The target is AtsE from Novosphingobium.

Target sequence: MLLAHGLVVVVLDSHDWRLLRNAGNEAVPVLAPVETPALAEAHHASGTSGQRHADADHAAAVAAWMNRQVAEHKVEHFALIAPPRVLGEVRPHLTPAVERALVKELGKDLIGRHESEILETLRESED

Starting binder: NRNEEQLRAAEEAIEAFVKQYGIEEGKKYLEFLIEQYKKNPPSEEQKEFADEQLKRMEAKLERLEKELQ

Modelled complex:
């Protein structure tokens, strides 16, 4: 795919997330790290599986952050990268505005990968 | 100017990269970007801008290296 200037790449797994941004253009993309904001922690109900609730709460918190960025006109386009199960947990929380801003979904676990690997993977992917 | 804004954004990006990972990782990343440019050359219309972008990032990296010495 071609990476527009300012594309925000959201990478997550079940408990972590990272933000990257293309500061370059489509000819010479420059994928660089962006300070990842703290997410509000959800309170878990007593007596439930903490891990499964924490995973779902994490995905919902990331989606809420994405929704705010589009609603506040801070991000025009997103790419979203997560394992397929995590993508399925994020999608139900996305607004229609974010769905329109989402130019790429990639069902891969890339949270631990270097920016160069993420950039190559995106450039080689289909639009 | 939109082109100048994007050139500054690229300079800021390599600076952010160096602040997070250090100067040596910044150099490796610039080498990676140069290799990507060779593999996927820009159109003739974009070549001059792409060359200037890489030049700006290299110059920024050199300045950051001097400041750390």
């Amino acid at each position: 795919m071609l990476l527009a200037h300012g594309l925000v790449v959201v990478v997550l797994d079940s408990h972590d997330w990272r933000l990257l941004r293309n500061a370059g253009n489509e000819a010479v993309p420059v994928l660089a790290p962006v300070e990842t904001p703290a997410l509000a922690e959800a309170h878990h109900a007593s007596g439930t599986s903490g891990q499964r609730h924490a995973d779902a709460d994490h995905a919902a918190a990331v989606a809420a952050w994405m929704n705010r960025q589009v609603a506040e006109h801070k991000v025009e386009h997103f790419a979203l990268i997560a394992p397929p199960r995590v993508l399925g947990e994020v999608r139900p929380h996305l607004t229609p505005a974010v769905e329109r801003a989402l130019v790429k979904e990639l069902g891969k676990d890339l949270i631990g990968r270097h920016e160069s690997e993420i950039l190559e993977t995106l450039r080689e992917s289909e639009d | 100017n939109r082109n100048e804004e994007q050139l500054r954004a690229a300079e800021e990006a390599i600076e952010a990269f160096v602040k997070q990972y250090g100067i040596e990782e910044g150099k490796k990343y610039l080498e990676f970007l140069i290799e990507q440019y060779k593999k996927n050359p820009p159109s003739e219309e974009q070549k001059e801008f792409a060359d200037e972008q890489l030049k700006r990032m290299e110059a920024k990296l050199e300045r950051l290296e001097k400041e750390l010495q």

Every structure and binding effect described here is predicted by computation, not measured.

## Round 1

What follows from changing the binder's alanine 13 to aspartate, phenylalanine 32 to methionine and phenylalanine 49 to tyrosine?

Result: The predicted effect is strongly negative, so the starting design stays. The variant cannot be docked reliably. Originally, Phe32 packs against the target's Ser116, Leu119 and Glu120, and Phe49 against Asn25. Ala13 grazes the target's Ala23, Val30 and Ala32, nonpolar surroundings that may suit a charge poorly.

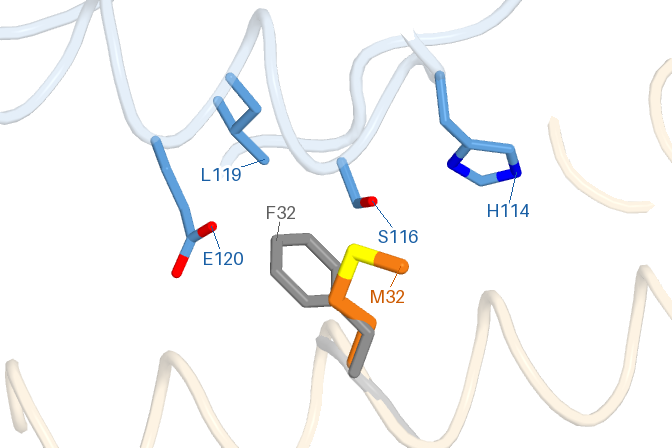
Phenylalanine 32 to methionine, overlaid on the earlier pose near Ser116, Leu119 and Glu120, with the old side chain gray, the new orange and target residues blue. Here and below, any dashes link polar atoms that lie close in one sampled model; the text goes by what most predictions agree on, which may be fewer bonds.

## Round 2

How does the binder fare with glutamine 20 to valine, glutamine 36 to phenylalanine and tyrosine 37 to valine?

Result: These substitutions are predicted to strengthen binding and are carried forward. Position 36 trades a hydrogen bond to the target's Glu120 for packing against Pro29, Leu119, Glu120 and Arg123. Val37 keeps the contact with target Val28, while Val20 lets go of Pro33. The ring's broad coverage plausibly helps, though no substitution is isolated.

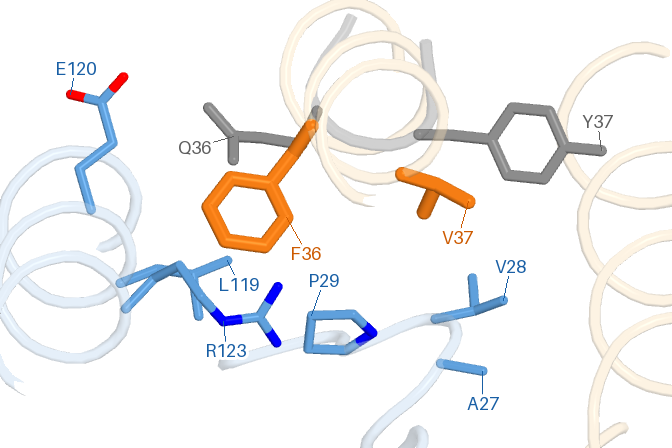
Glutamine 36 to phenylalanine and tyrosine 37 to valine, with the target's Val28, Pro29, Leu119, Glu120 and Arg123.

## Round 3

What about leucine 33 to phenylalanine with phenylalanine 36 to methionine, both in the binder's second helix?

Result: The pair is far inferior by the score and is dropped, with no trustworthy complex predicted. A ring may crowd the spot where Leu33 meets the target's Val30, and flexible methionine may poorly replace Phe36's flat face.

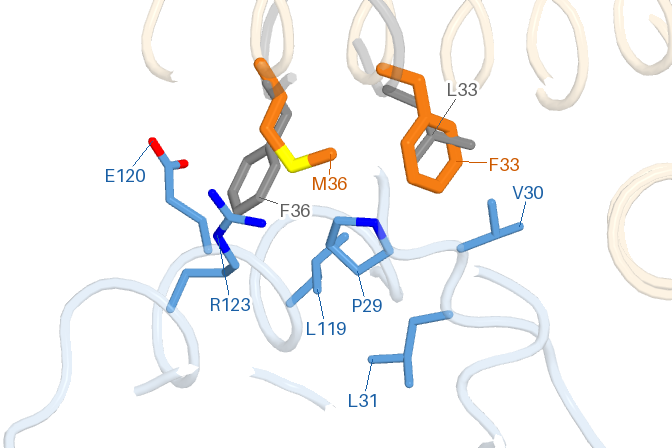
Leucine 33 to phenylalanine and phenylalanine 36 to methionine, near the target's Pro29, Val30 and Leu119.

## Round 4

What happens with glutamine 6 to glutamate, phenylalanine 32 to arginine and glutamine 46 to glutamate?

Result: The set is predicted to be highly deleterious and is discarded. The binder's placement becomes uncertain. Three charges replace neutral side chains that pack against the target's His5, Ser116, Glu120 and Ala27, and shielding them from water could be costly.

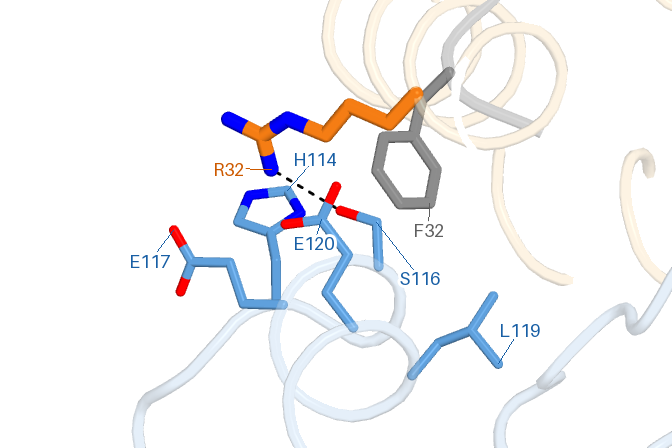
Phenylalanine 32 to arginine, near the target's Ser116, Glu117 and Glu120.

## Round 5

What comes of tyrosine 29 to tryptophan with phenylalanine 32 to methionine?

Result: Binding is predicted to weaken, and neither is kept. Tyr29 hydrogen-bonds to the target's Leu31 backbone and packs against His114, Glu115 and Ser116. Tryptophan, lacking the hydroxyl, touches Val30 and Ala32 instead. Met32 retains target Ser116 but loses Glu120. New polar contacts from the binder's Gln6 and Lys39 apparently fail to compensate.

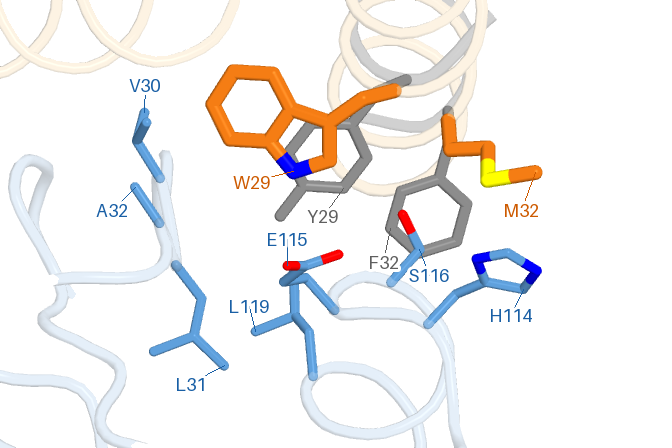
Tyrosine 29 to tryptophan and phenylalanine 32 to methionine, with the target's Val30, Leu31, Ala32 and Ser116.

## Round 6

How do glutamine 6 to glutamate, phenylalanine 32 to histidine and valine 37 to tyrosine perform?

Result: They are predicted to diminish binding sharply and are set aside. Glu6 leaves the target's His5, and the smaller His32 holds only Ser116. Tyr37 adds a hydrogen bond to the target's Pro29 backbone, but the binder's Ile14 and Met57 lose Val30 and Val28, respectively. Lost packing may outweigh the added bond.

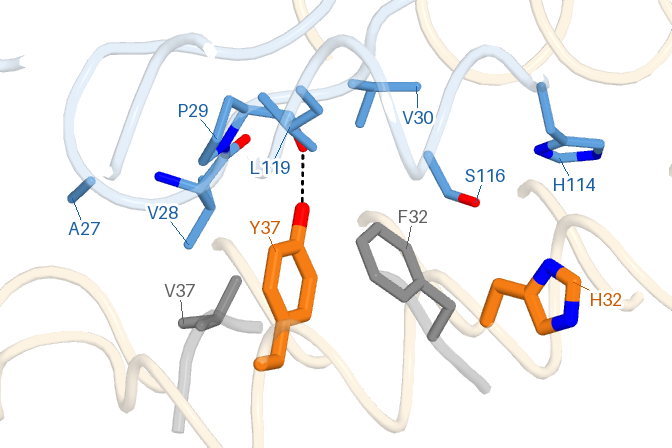
Valine 37 to tyrosine and phenylalanine 32 to histidine, with the target's Val28, Pro29 and Ser116.

## Round 7

What is the effect of leucine 33 to alanine with valine 37 to tyrosine?

Result: The predicted effect is very negative, so both are dropped. No dependable binding pose emerges. Alanine probably leaves a gap where leucine covers the target's Val30, while tyrosine adds bulk beside Val28.

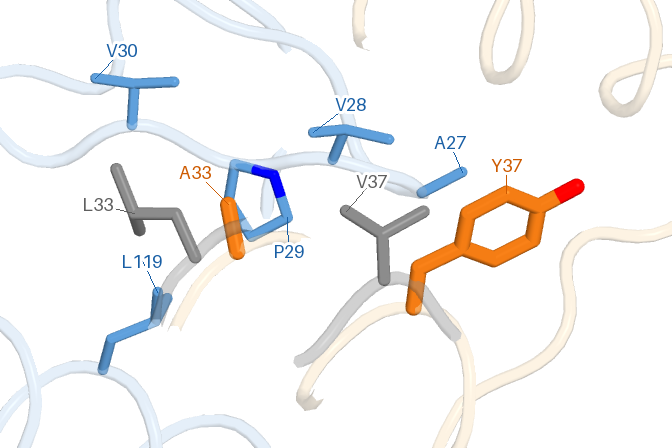
Leucine 33 to alanine and valine 37 to tyrosine, near the target's Val28, Pro29 and Val30.

## Round 8

What does alanine 10 to methionine do alongside phenylalanine 49 to tyrosine?

Result: This variant is far inferior by the score and is not adopted. Met10 touches the target's Val30, as alanine does, and Tyr49 adds Val28 to its Asn25 contact. The binder's Ile14 loses target Val30 and Phe36 loses Glu120, but contacts are also gained, leaving the large drop unexplained.

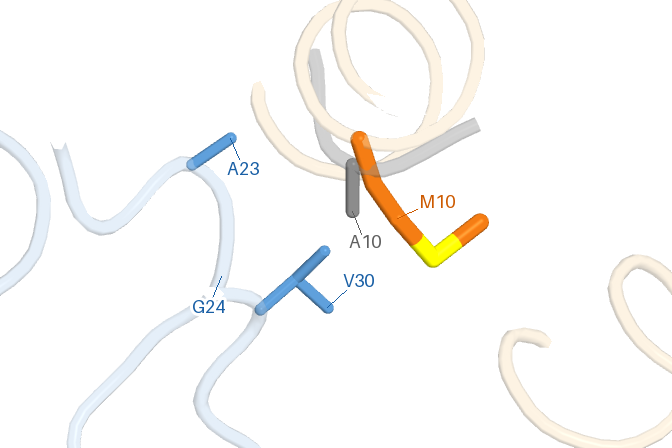
Alanine 10 to methionine, with the target's Ala23, Gly24 and Val30.

## Round 9

How does phenylalanine 32 to arginine combine with leucine 33 to valine?

Result: Binding is predicted to weaken greatly, and the pair is discarded. The model finds no convincing placement. Arginine offers a charge complementary to the target's Glu120 but gives up the ring, and valine may be too short to reach Val30.

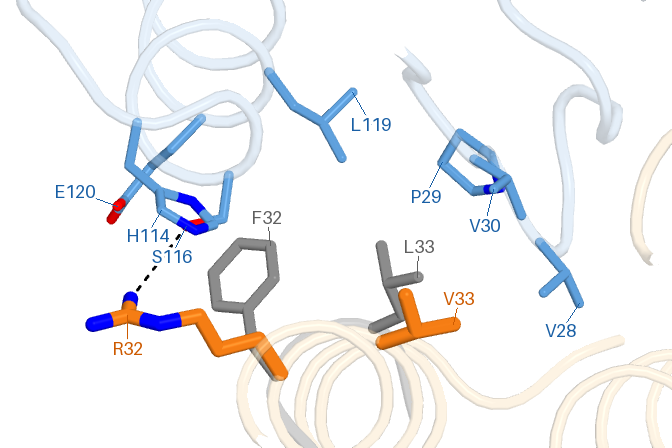
Phenylalanine 32 to arginine and leucine 33 to valine, near the target's Val30, Ser116 and Glu120.

## Round 10

What about valine 20 back to glutamine, with glutamate 25 to arginine?

Result: The pair is predicted to be beneficial, giving a new best design so far. Gln20 only brushes the target's Pro33, neither residue at binder position 25 makes a lasting contact, and Tyr29 loses target His114. These contacts do not explain the gain, though positive charge might suit the target's nearby glutamates.

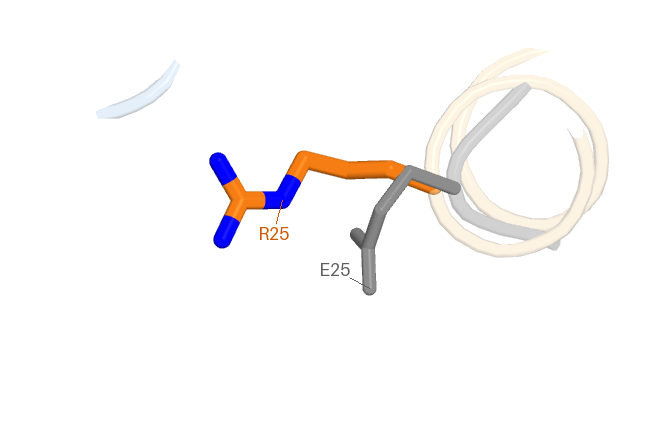
Glutamate 25 to arginine, with no target residue close enough to draw.

## Round 11

What follows from alanine 16 to leucine with valine 37 to tyrosine?

Result: The predicted effect is strongly negative, and neither is retained. Position 16 stays off the target. Tyr37 meets the target's Val28 as valine does, while the binder's Phe49 gains that contact and Met57 loses it. Tyrosine's bulk may disturb the local packing, but Leu16 could also contribute.

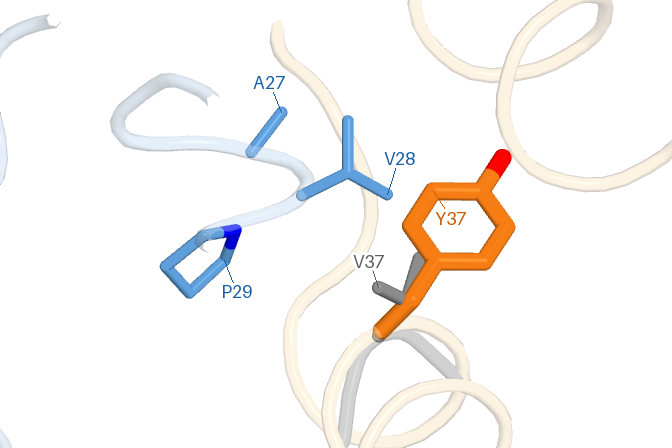
Valine 37 to tyrosine, with the target's Ala27, Val28 and Pro29.

## Round 12

How do phenylalanine 32 to asparagine and phenylalanine 36 to tyrosine fare?

Result: They are predicted to be severely deleterious and are dropped. The complex cannot be modelled with confidence. Both phenylalanines lie against the target helix bearing Glu120, and more polar replacements may cover it less favorably.

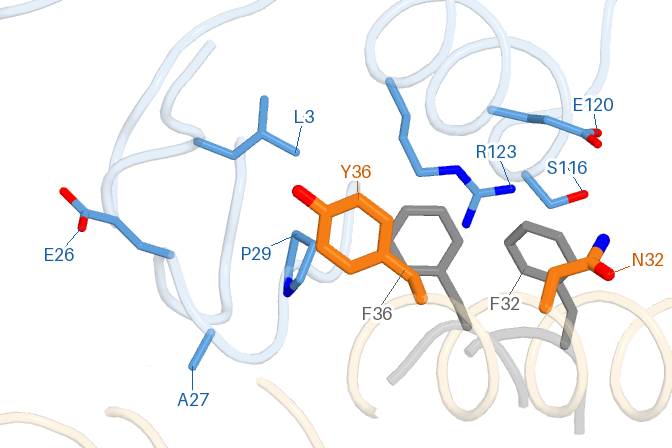
Phenylalanine 32 to asparagine and phenylalanine 36 to tyrosine, near the target's Ser116, Glu120 and Arg123.

## Round 13

What happens with glutamine 20 to phenylalanine, tyrosine 29 to histidine and phenylalanine 32 to valine?

Result: The trio is predicted to diminish binding greatly and is set aside. No reliable pose remains. Histidine is probably too short for Tyr29's bond to the target's Leu31, and valine too small to span Ser116 and Glu120. Phe20 adds bulk near target Pro33.

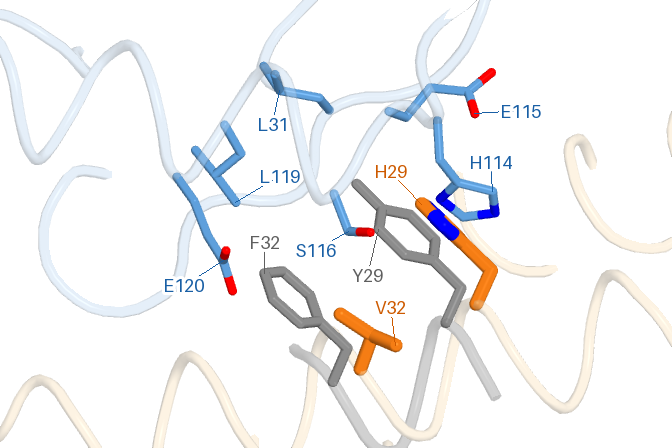
Tyrosine 29 to histidine and phenylalanine 32 to valine, near the target's Leu31, Glu115 and Ser116.

## Round 14

What comes of phenylalanine 32 to glutamate with phenylalanine 36 to tyrosine?

Result: The variant is far inferior by the score and is discarded. Glu32 hydrogen-bonds to the target's Ser116 and Tyr36 to Arg123, yet both lose contact with Glu120. Repulsion between the glutamates and reduced packing may outweigh those bonds.

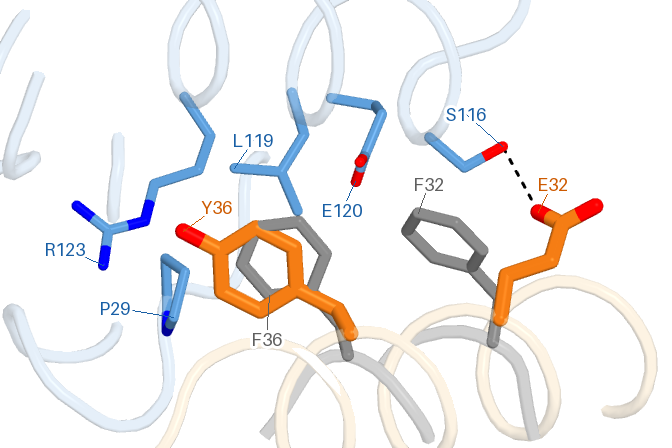
Phenylalanine 32 to glutamate and phenylalanine 36 to tyrosine, with the target's Ser116, Glu120 and Arg123.

## Round 15

What is the effect of alanine 10 to leucine with phenylalanine 49 to leucine?

Result: These substitutions are predicted to boost binding and are carried forward. Leu10 packs against the target's Val30, which alanine here only skims, while Leu49 eases away from Asn25. The binder's Gln6 and Tyr21 gain hydrogen bonds to target Asn25 and Glu115, though Ile14 and Phe17 lose contacts. Since Met10 also reaches Val30 in round 8, that contact alone seems insufficient; leucine's shape or position 49 may matter.

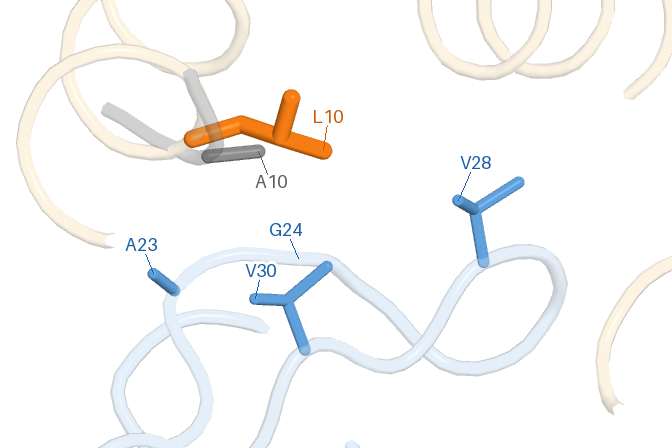
Alanine 10 to leucine, with the target's Ala23, Gly24, Val28 and Val30.

## Round 16

How does the binder respond to glutamine 6 to asparagine and alanine 9 to leucine?

Result: Binding is predicted to weaken markedly, so neither is kept. The pose becomes uncertain. Shorter asparagine may miss Gln6's contacts with the target's His5 and Asn25, while leucine may crowd His5 and Ala23, which Ala9 just grazes.

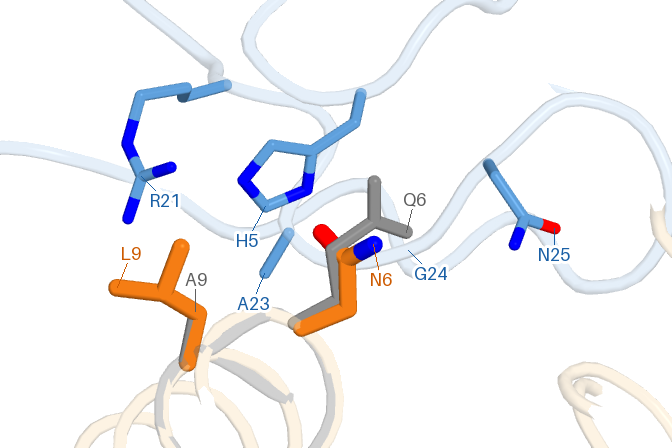
Glutamine 6 to asparagine and alanine 9 to leucine, overlaid on the earlier pose near the target's His5, Ala23 and Asn25.

## What the predictions favor

The best design overall comes from round 15 and is far superior to the start by the score, with a confidently predicted interface. It carries Leu10, Arg25, Phe36, Val37 and Leu49.

Final binder: NRNEEQLRALEEAIEAFVKQYGIERGKKYLEFLIEFVKKNPPSEEQKELADEQLKRMEAKLERLEKELQ

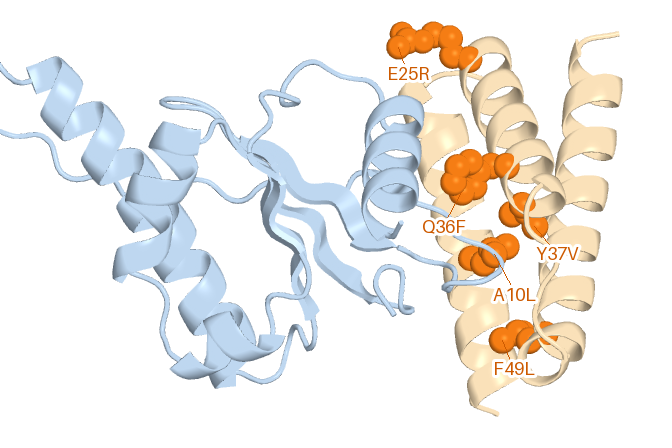
The final complex, with the target pale blue, the binder pale orange and side chains that differ from the start as orange spheres.

Because substitutions come in groups, preferences at single positions are inferences. The predictions favor aliphatic side chains over the target's Val28 and Val30, supplied by the binder's Leu10, Leu33, Val37 and Met57. They favor phenylalanines at binder positions 32 and 36, lying against the target helix from Ser116 to Arg123. Around this packing, the binder's Tyr29 hydrogen-bonds to the target's Leu31 backbone, Tyr21 to Glu115, and Gln6 and Gln53 to Asn25.

They argue against resizing Leu33, replacing Gln6 or Tyr29, bringing tyrosine into position 37 or 49, and trading either phenylalanine for a smaller, more flexible or more polar side chain, even one that adds a hydrogen bond.